# Recognition of a DUF3127 protein by an antibody Fv

The target is a DUF3127 domain-containing protein from Bacteroidota. Its site is a surface of β-strands and adjoining loops, where aromatic side chains lie among charged and polar groups.

Target sequence: MEINGTLVSLLETNSGVGANGPWKKKTFVIETKDKFPKKVAITAWNEQADLADKLSSGSELKISFNLESREFNGKWYTDVKAWKIETFSGSAVSNENNDIPDFIPDETDPLPF

Starting antibody: VH: QVQLVQSGAEVKKPGSSVKVSCKASGGTIKDLAISWVRQAPGQGLEWMGWIFLFLDLLNYAQKFQGRVIITADESSNTAYMELNSLKSEDTAVYYCAKIELDPGLSLSFMRYTALVIWGQGTMVTVSS VL: DIVLTQTPLSLPVSLGDQASISCRSSQSLLSSFGENALHWYLQKPGQSPKLLIYKASNRYSGVPDRFSGSGSGTDFTLKISRVEAEDLGVYFCSQNLKNNIFTFGAGTKLELK

Backbone model:
Amino acid sequence: MEINGTLVSLLETNSGVGANGPWKKKTFVIETKDKFPKKVAITAWNEQADLADKLSSGSELKISFNLESREFNGKWYTDVKAWKIETFSGSAVSNENNDIPDFIPDETDPLPF
Amino acid sequence: QVQLVQSGAEVKKPGSSVKVSCKASGGTIKDLAISWVRQAPGQGLEWMGWIFLFLDLLNYAQKFQGRVIITADESSNTAYMELNSLKSEDTAVYYCAKIELDPGLSLSFMRYTALVIWGQGTMVTVSS
Amino acid sequence: DIVLTQTPLSLPVSLGDQASISCRSSQSLLSSFGENALHWYLQKPGQSPKLLIYKASNRYSGVPDRFSGSGSGTDFTLKISRVEAEDLGVYFCSQNLKNNIFTFGAGTKLELK
Repeated sequence: MEINGTLVSLLETNSGVGANGPWKKKTFVIETKDKFPKKVAITAWNEQADLADKLSSGSELKISFNLESREFNGKWYTDVKAWKIETFSGSAVSNENNDIPDFIPDETDPLPF
Repeated sequence: QVQLVQSGAEVKKPGSSVKVSCKASGGTIKDLAISWVRQAPGQGLEWMGWIFLFLDLLNYAQKFQGRVIITADESSNTAYMELNSLKSEDTAVYYCAKIELDPGLSLSFMRYTALVIWGQGTMVTVSS
Repeated sequence: DIVLTQTPLSLPVSLGDQASISCRSSQSLLSSFGENALHWYLQKPGQSPKLLIYKASNRYSGVPDRFSGSGSGTDFTLKISRVEAEDLGVYFCSQNLKNNIFTFGAGTKLELK
């Protein structure tokens, strides 16, 4: 699954130790570029969290993500988990000096834990 | 109406270990985020670490890294704090406390707020 | 580590007085969610601490309305409009902004003149 948006807010970076060793988490909010923009809260783990830490406000992003839901205290919660974060300068005009093609990885990659 | 009841006072010798228990009632320990805080006589409060089994999260204060072990046992509905290599300056009242949780939109956006429910405290005295 | 500095360390009062306690943080406590991760506790003699105010200004359930919290960022204040005998004890501010790592102020002892 993929979504395009503009970085609105970087939330805090968290870290600690779990059953599978050390972990790092970064949460952030993007705004979609639709006729009716929507805000989407996204979580990045480990290597993707390191990439998210380097994002600037207003960056244009393409986020490849998985959805996961868990029940807690009688309610279901869904997380939007990023497995790839792409930034681009977003040129609508074709320039011969653009030498970086966009690649979309295979979406069958395993969900992060 | 969660309640936290701690084990009784202990007297320990330097170099030994102590394991303080914190039994929950009115809630399931797996679903509680439990913090440990100590207070030396006449001193302020000092945070030691916290555990939240549901999200498999554990964190220790840097000062206690390597000496403290925080665990929780679902079958007994009890959290534990073990402090090793005790010194006289470890003489304190040890508290467990429930961290208030706000999941917000998703579990990854879990917000941890204040220490809303405290155990009664466990006095640990370290003397020769 | 985020350091919290409380002033005064001792606050002698008469019953019915107004009381004001300051907590200053070495770093802003304003989270990415727009909330201040600053909390106030009262510890009466021989008792565990009890929560009074969370997120700088919210009274916890059962806390009398004579208690109020204010401030944002680095400077926070707890006020008691009319001190009662049951309000005597030691007041602590606390924060858990980054990684849910707690630190505490040194405490302010509210005591009778």

Antibody residues are marked HC (heavy chain) or LC (light chain), and unmarked residues are the target's. Numbering is sequential along each chain. A script chooses the mutations and applies them to the best sequence so far, the working design. All structures and effects are model predictions, untested by experiment.

## CDR-H2 and the surrounding loops

The first mutant combines HC L55E and HC D56G in CDR-H2. The original leucine grazes R70, while the aspartate hydrogen-bonds to the backbone of A19. If the antibody undergoes both mutations, its complex is predicted to form more readily, and this mutant becomes the working design. The glutamate makes salt bridges with K25 and R70, and the glycine has no lasting contact. Charge pairing probably outweighs the lost hydrogen bond, although the two mutations are not tested separately.

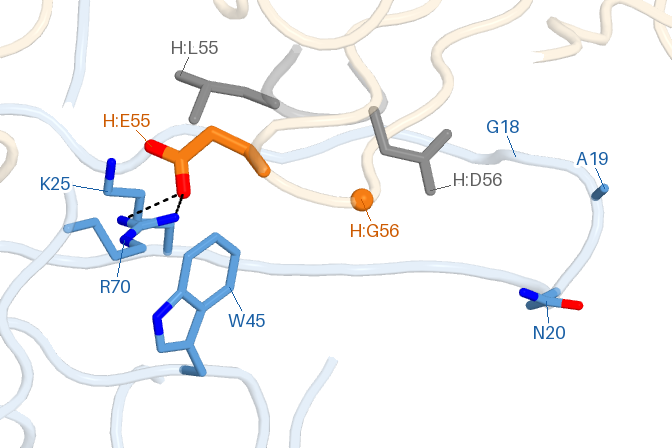
HC L55E and HC D56G near A19, K25 and R70, with old side chains gray, new ones orange and target residues blue. Dashes in these pictures mark polar contacts in a single prediction; the text counts only contacts that most of the models share.

HC D31W replaces a CDR-H1 aspartate that only brushes F72. When it is modeled, the complex is destabilized, so the aspartate stays. The tryptophan does lie against E71 and F72, but the added contact apparently fails to repay the extra bulk or lost polarity.

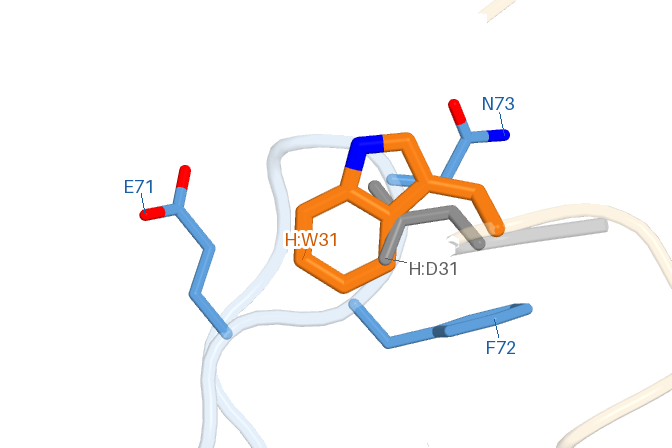
HC D31W beside E71, F72 and N73.

HC S106D and LC S32T alter a CDR-H3 serine that hydrogen-bonds to D79 and a CDR-L1 serine that rests against E12. When they are applied, binding is expected to weaken, and neither is kept. The new residues merely skim Y77 and E12, respectively, and HC L107 and HC S108 lose their backbone hydrogen bonds to D79. Repulsion between the new carboxylate and D79 is a plausible cause.

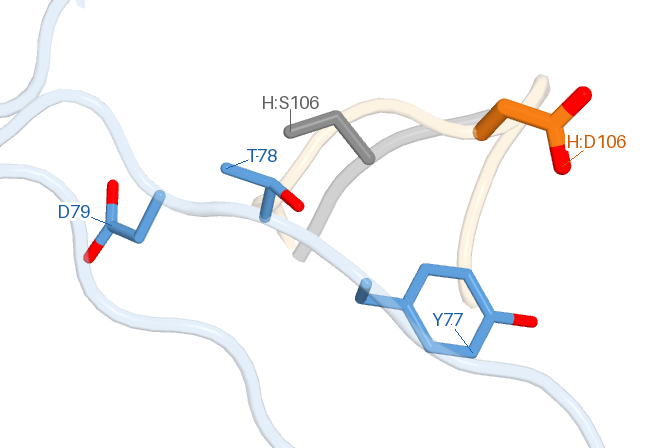
HC S106D with Y77, T78 and D79.

The next mutant carries HC E55D, HC L58I and LC N100K. Beforehand, the glutamate bridges K25 and R70, the leucine covers G18 and A19 while its backbone bonds to W23, and the asparagine lightly touches N14. It would seem that these mutations leave predicted affinity lower, and they are dropped. The shorter aspartate pairs only with R70, the isoleucine loses A19, and the lysine meets N14 but brings a positive charge near K25. Poorer electrostatics around K25 may explain the result.

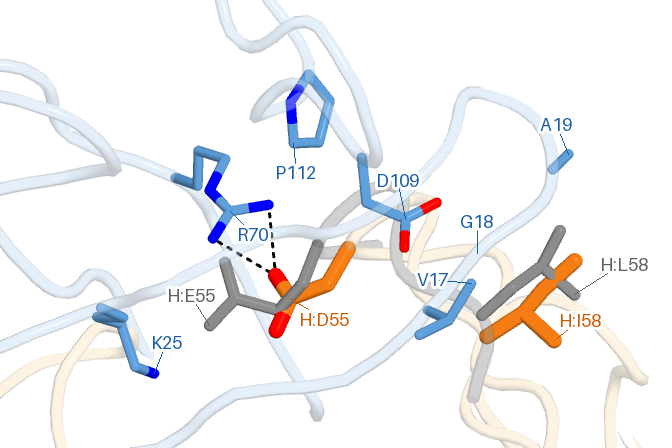
HC E55D and HC L58I among G18, A19, K25 and R70.

## The rim near F72 and E12

HC D31L again changes the aspartate at the edge of F72. According to the calculation, it appears to compromise binding and is discarded. The leucine settles against F72, while HC L107 loses its backbone bond to D79. Since both hydrophobic replacements add packing without benefit, this position seems better suited to a small polar residue.

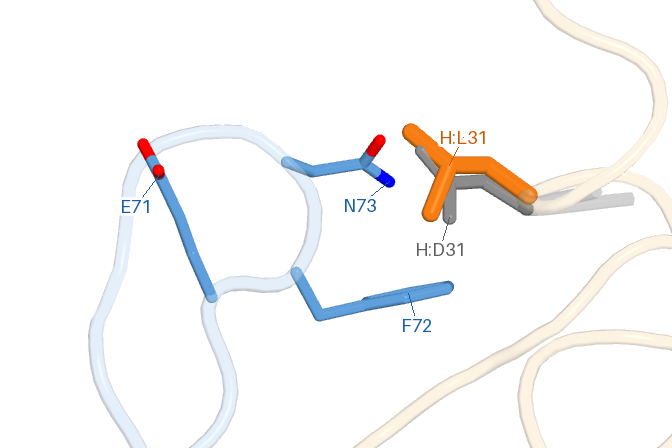
HC D31L next to E71, F72 and N73.

HC G104W and LC S31Y put aromatic rings in place of residues that make glancing contact with Y77 and E12, respectively. In this model, the pair appears to leave the antibody worse at binding, so the working design stands. The tyrosine lies against E12, which also gains a salt bridge from HC R111, but the tryptophan finds no stable partner. HC S108 trades hydrogen bonds to T27 and T43 for one to K25, suggesting that replacing the flexible glycine may reshape CDR-H3.

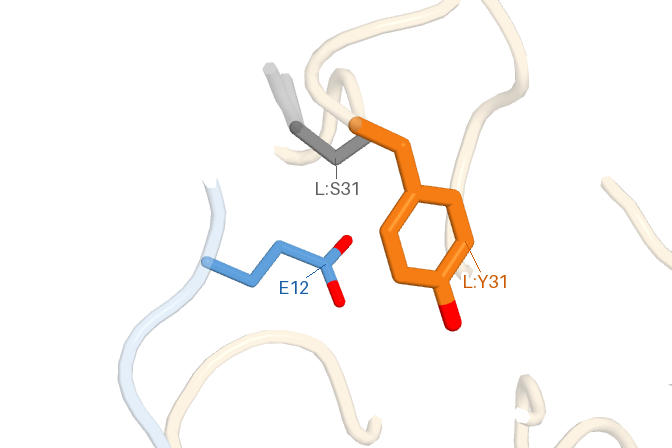
LC S31Y beside E12.

## The aromatic and basic residues of the strands

HC W50M and HC E55F replace a tryptophan resting on W23 and the glutamate paired with K25 and R70. If the antibody undergoes these mutations, the complex is predicted to form far less readily, and both are rejected. The methionine makes no steady contact, and the phenylalanine meets F113 instead of the basic pair. Nearby CDR-H2 contacts with W23 and W45 also disappear. The loop probably suffers from losing aromatic packing and charge pairing together.

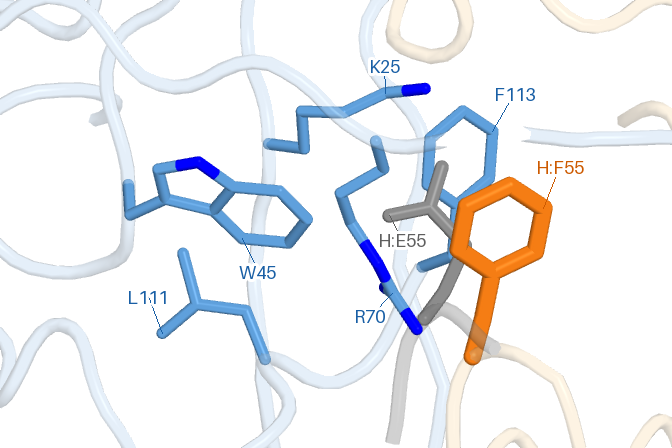
HC E55F with K25, W45, R70 and F113.

HC F52Y and HC L107H change two neighbors of F72. The leucine also touches R70 and Y77, and its backbone bonds to D79. When the pair is modeled, the complex is greatly destabilized, and the mutant is set aside. No reliable binding arrangement emerges, so contacts cannot explain the loss. One possibility is that the added polar groups are costly to bury around F72.

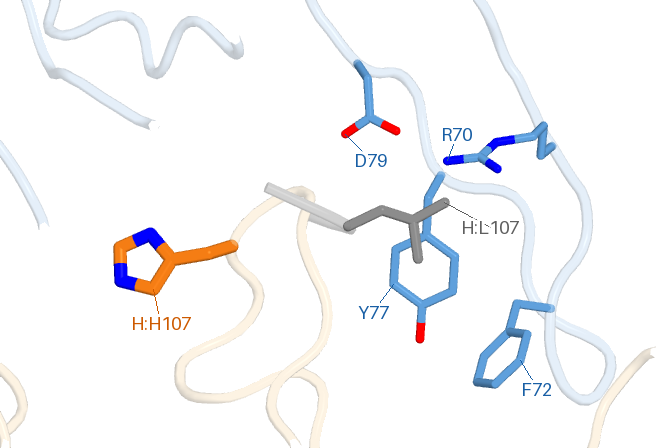
HC L107H, laid onto the earlier design's pose, near R70, F72, Y77 and D79.

HC E55S, HC L57K and LC N100G remove the glutamate that bridges K25 and R70, a leucine lying against W23 and W45, and the asparagine at the fringe of N14. When they are applied, binding is expected to weaken sharply, and none is retained. The antibody's placement is again uncertain. Removing an acid and adding a lysine near two basic residues is likely to be unfavorable, as is giving up a hydrophobic partner for the tryptophans.

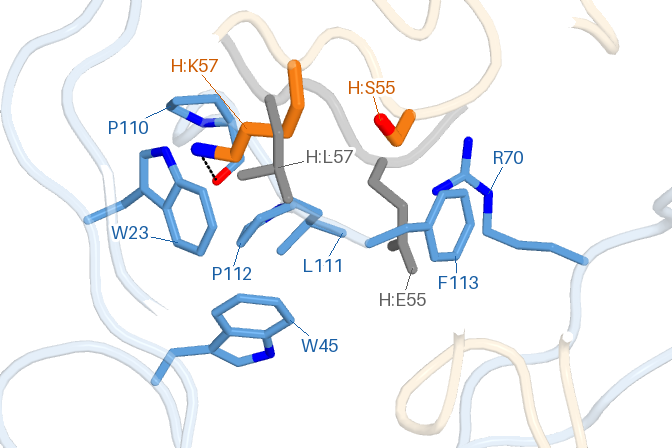
HC E55S and HC L57K with W23, W45 and R70.

## CDR-H3 across the sheet

HC S106N, HC S108W and LC S31N replace three serines. The first hydrogen-bonds to D79, the second to T27, T43 and D79, and the third just reaches E12. It would seem that the mutations leave computed affinity far lower, so the serines remain. The tryptophan lies against L11 and V29, the asparagines only brush K75 and E12, and the CDR-H3 hydrogen bonds to D79 vanish. Small hydroxyl side chains probably let this loop approach the strands more closely.

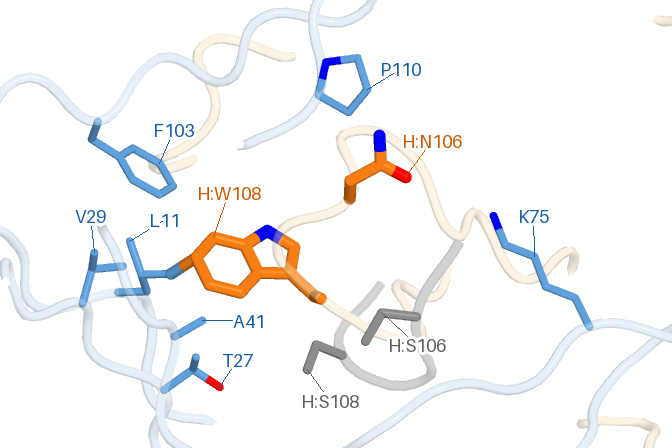
HC S106N and HC S108W near L11, T27, V29 and K75.

HC L107P, HC F109L and HC A114G all fall in CDR-H3. The leucine contacts R70, F72, Y77 and D79, the phenylalanine covers L11 and A41, and the alanine has no regular target partner. According to the calculation, the combination appears to boost binding, and it becomes the working design.

The proline keeps F72 and Y77 but loses R70 and the backbone bond to D79. The new leucine sits on T27, and the glycine stays clear of the target. HC S106 exchanges its D79 bond for packing against Y77, while HC S108 and HC D31 gain hydrogen bonds to K25 and N73, respectively. Proline may hold the loop in a suitable shape, but credit belongs to the set.

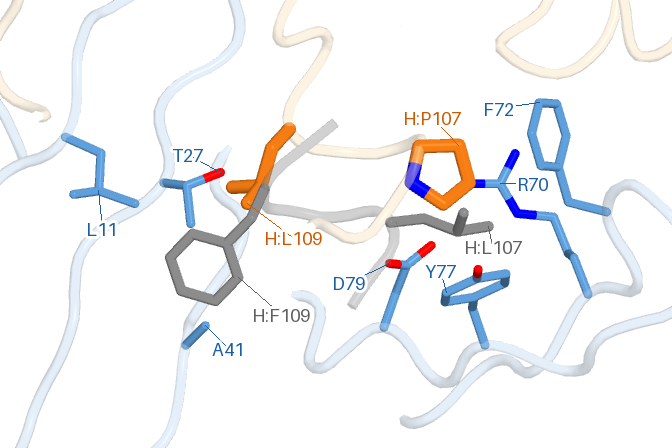
HC L107P and HC F109L among L11, T27, F72, Y77 and D79.

## The heavy chain from V17 to Y77

HC L53K changes a CDR-H2 leucine with no persistent target contact. In this model, it appears to leave the antibody far worse at binding, and the leucine stays. The lysine finds no partner either, yet HC L58 and HC Y60 lose contacts along V17, G18 and A19. The effect is presumably indirect, with the leucine supporting the loop's shape.

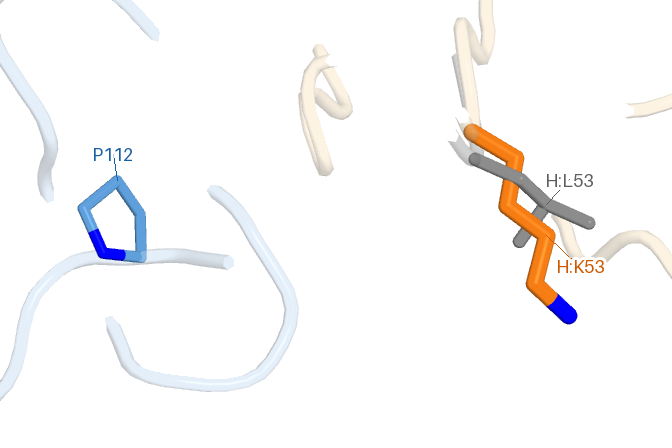
HC L53K shown with P112.

HC E55L and HC G56D restore the starting residues, replacing the partner of K25 and R70 and a glycine without steady contacts. If the antibody undergoes this reversal, its complex is predicted to form far less readily, so the working design holds. The leucine only grazes R70, the aspartate does not recover its bond to A19, and HC Y60 and HC Q65 lose contacts with V17. This supports the value of the salt bridges, though the glycine may contribute too.

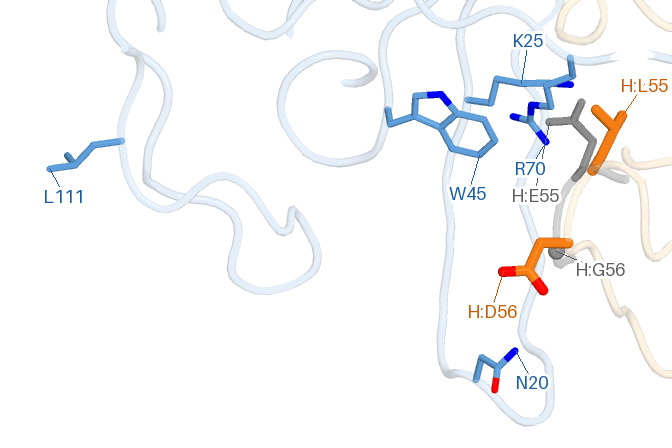
HC E55L and HC G56D near N20, K25, W45 and R70.

HC N59M and HC P107L replace an asparagine bonded to the V17 backbone and the proline against F72 and Y77. When they are modeled, the complex is destabilized, and neither is adopted. The methionine touches G16 and the leucine regains R70 and D79, but the antibody shifts, separating HC E55 from K25 and breaking the bond from HC D31 to N73. Local gains seem to come at the expense of the overall fit.

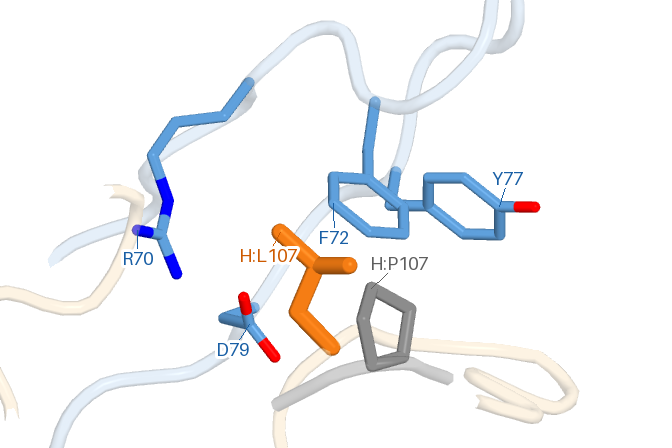
HC P107L beside R70, F72, Y77 and D79.

HC L58A trims a leucine whose side chain meets A19 and whose backbone bonds to W23. When it is applied, binding is expected to strengthen, and the mutation joins the working design. The alanine preserves the backbone bond, while HC Y60 takes over the contact with A19 and HC N59 settles against G16. A smaller side chain probably lets its neighbors fit more closely.

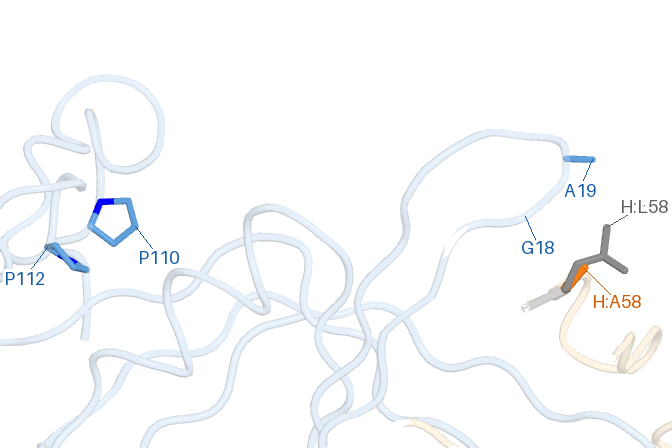
HC L58A next to G18 and A19.

HC P103F, HC P107L and HC L109M replace, in order, a proline now without steady contact, the proline on F72 and Y77, and a leucine on E12 and T27. It would seem that they leave predicted affinity far lower, and they are not carried forward. The phenylalanine occupies F72 and Y77, the new leucine retains only Y77, and the methionine turns to L11. HC K30 and HC S108 lose hydrogen bonds to E71 and K25, although others form elsewhere. The larger side chains may compete for the same aromatic surface.

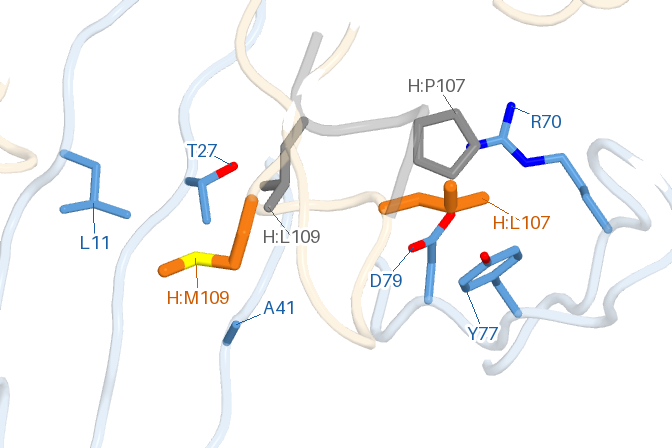
HC P107L and HC L109M near L11, T27 and Y77, with the earlier antibody laid onto the new pose.

## The interface as a whole

The best design carries HC L55E, HC D56G, HC L58A, HC L107P, HC F109L and HC A114G. It is predicted to bind far better than the starting antibody, and its interface is modeled with confidence.

Final antibody: VH: QVQLVQSGAEVKKPGSSVKVSCKASGGTIKDLAISWVRQAPGQGLEWMGWIFLFEGLANYAQKFQGRVIITADESSNTAYMELNSLKSEDTAVYYCAKIELDPGLSPSLMRYTGLVIWGQGTMVTVSS VL: DIVLTQTPLSLPVSLGDQASISCRSSQSLLSSFGENALHWYLQKPGQSPKLLIYKASNRYSGVPDRFSGSGSGTDFTLKISRVEAEDLGVYFCSQNLKNNIFTFGAGTKLELK

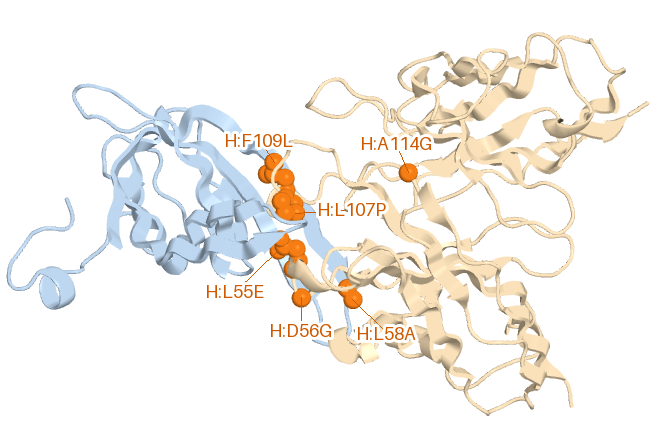
The final complex, with the target pale blue, the antibody pale orange and side chains that differ from the start as orange spheres.

The predictions favor an acid long enough to reach both K25 and R70, supplied by HC E55 with HC G56 beside it. They also favor nonpolar partners for the target's rings: HC W50 and HC L57 at W23, and HC F52, HC F54, HC L101 and HC P107 around F72. Compact residues suit the close approaches, with HC A58 beside the V17 to A19 segment and HC S106 and HC S108 near Y77 and D79. HC D31, HC N59, HC Y60, LC N99 and LC N100 add hydrogen bonds around the edge.

The predictions disfavor large hydrophobic replacements for HC D31 and lysine in place of HC L53. Less certainly, because the evidence comes from combined mutations, they also disfavor positive charge near K25, negative charge near D79 and added bulk in CDR-H3.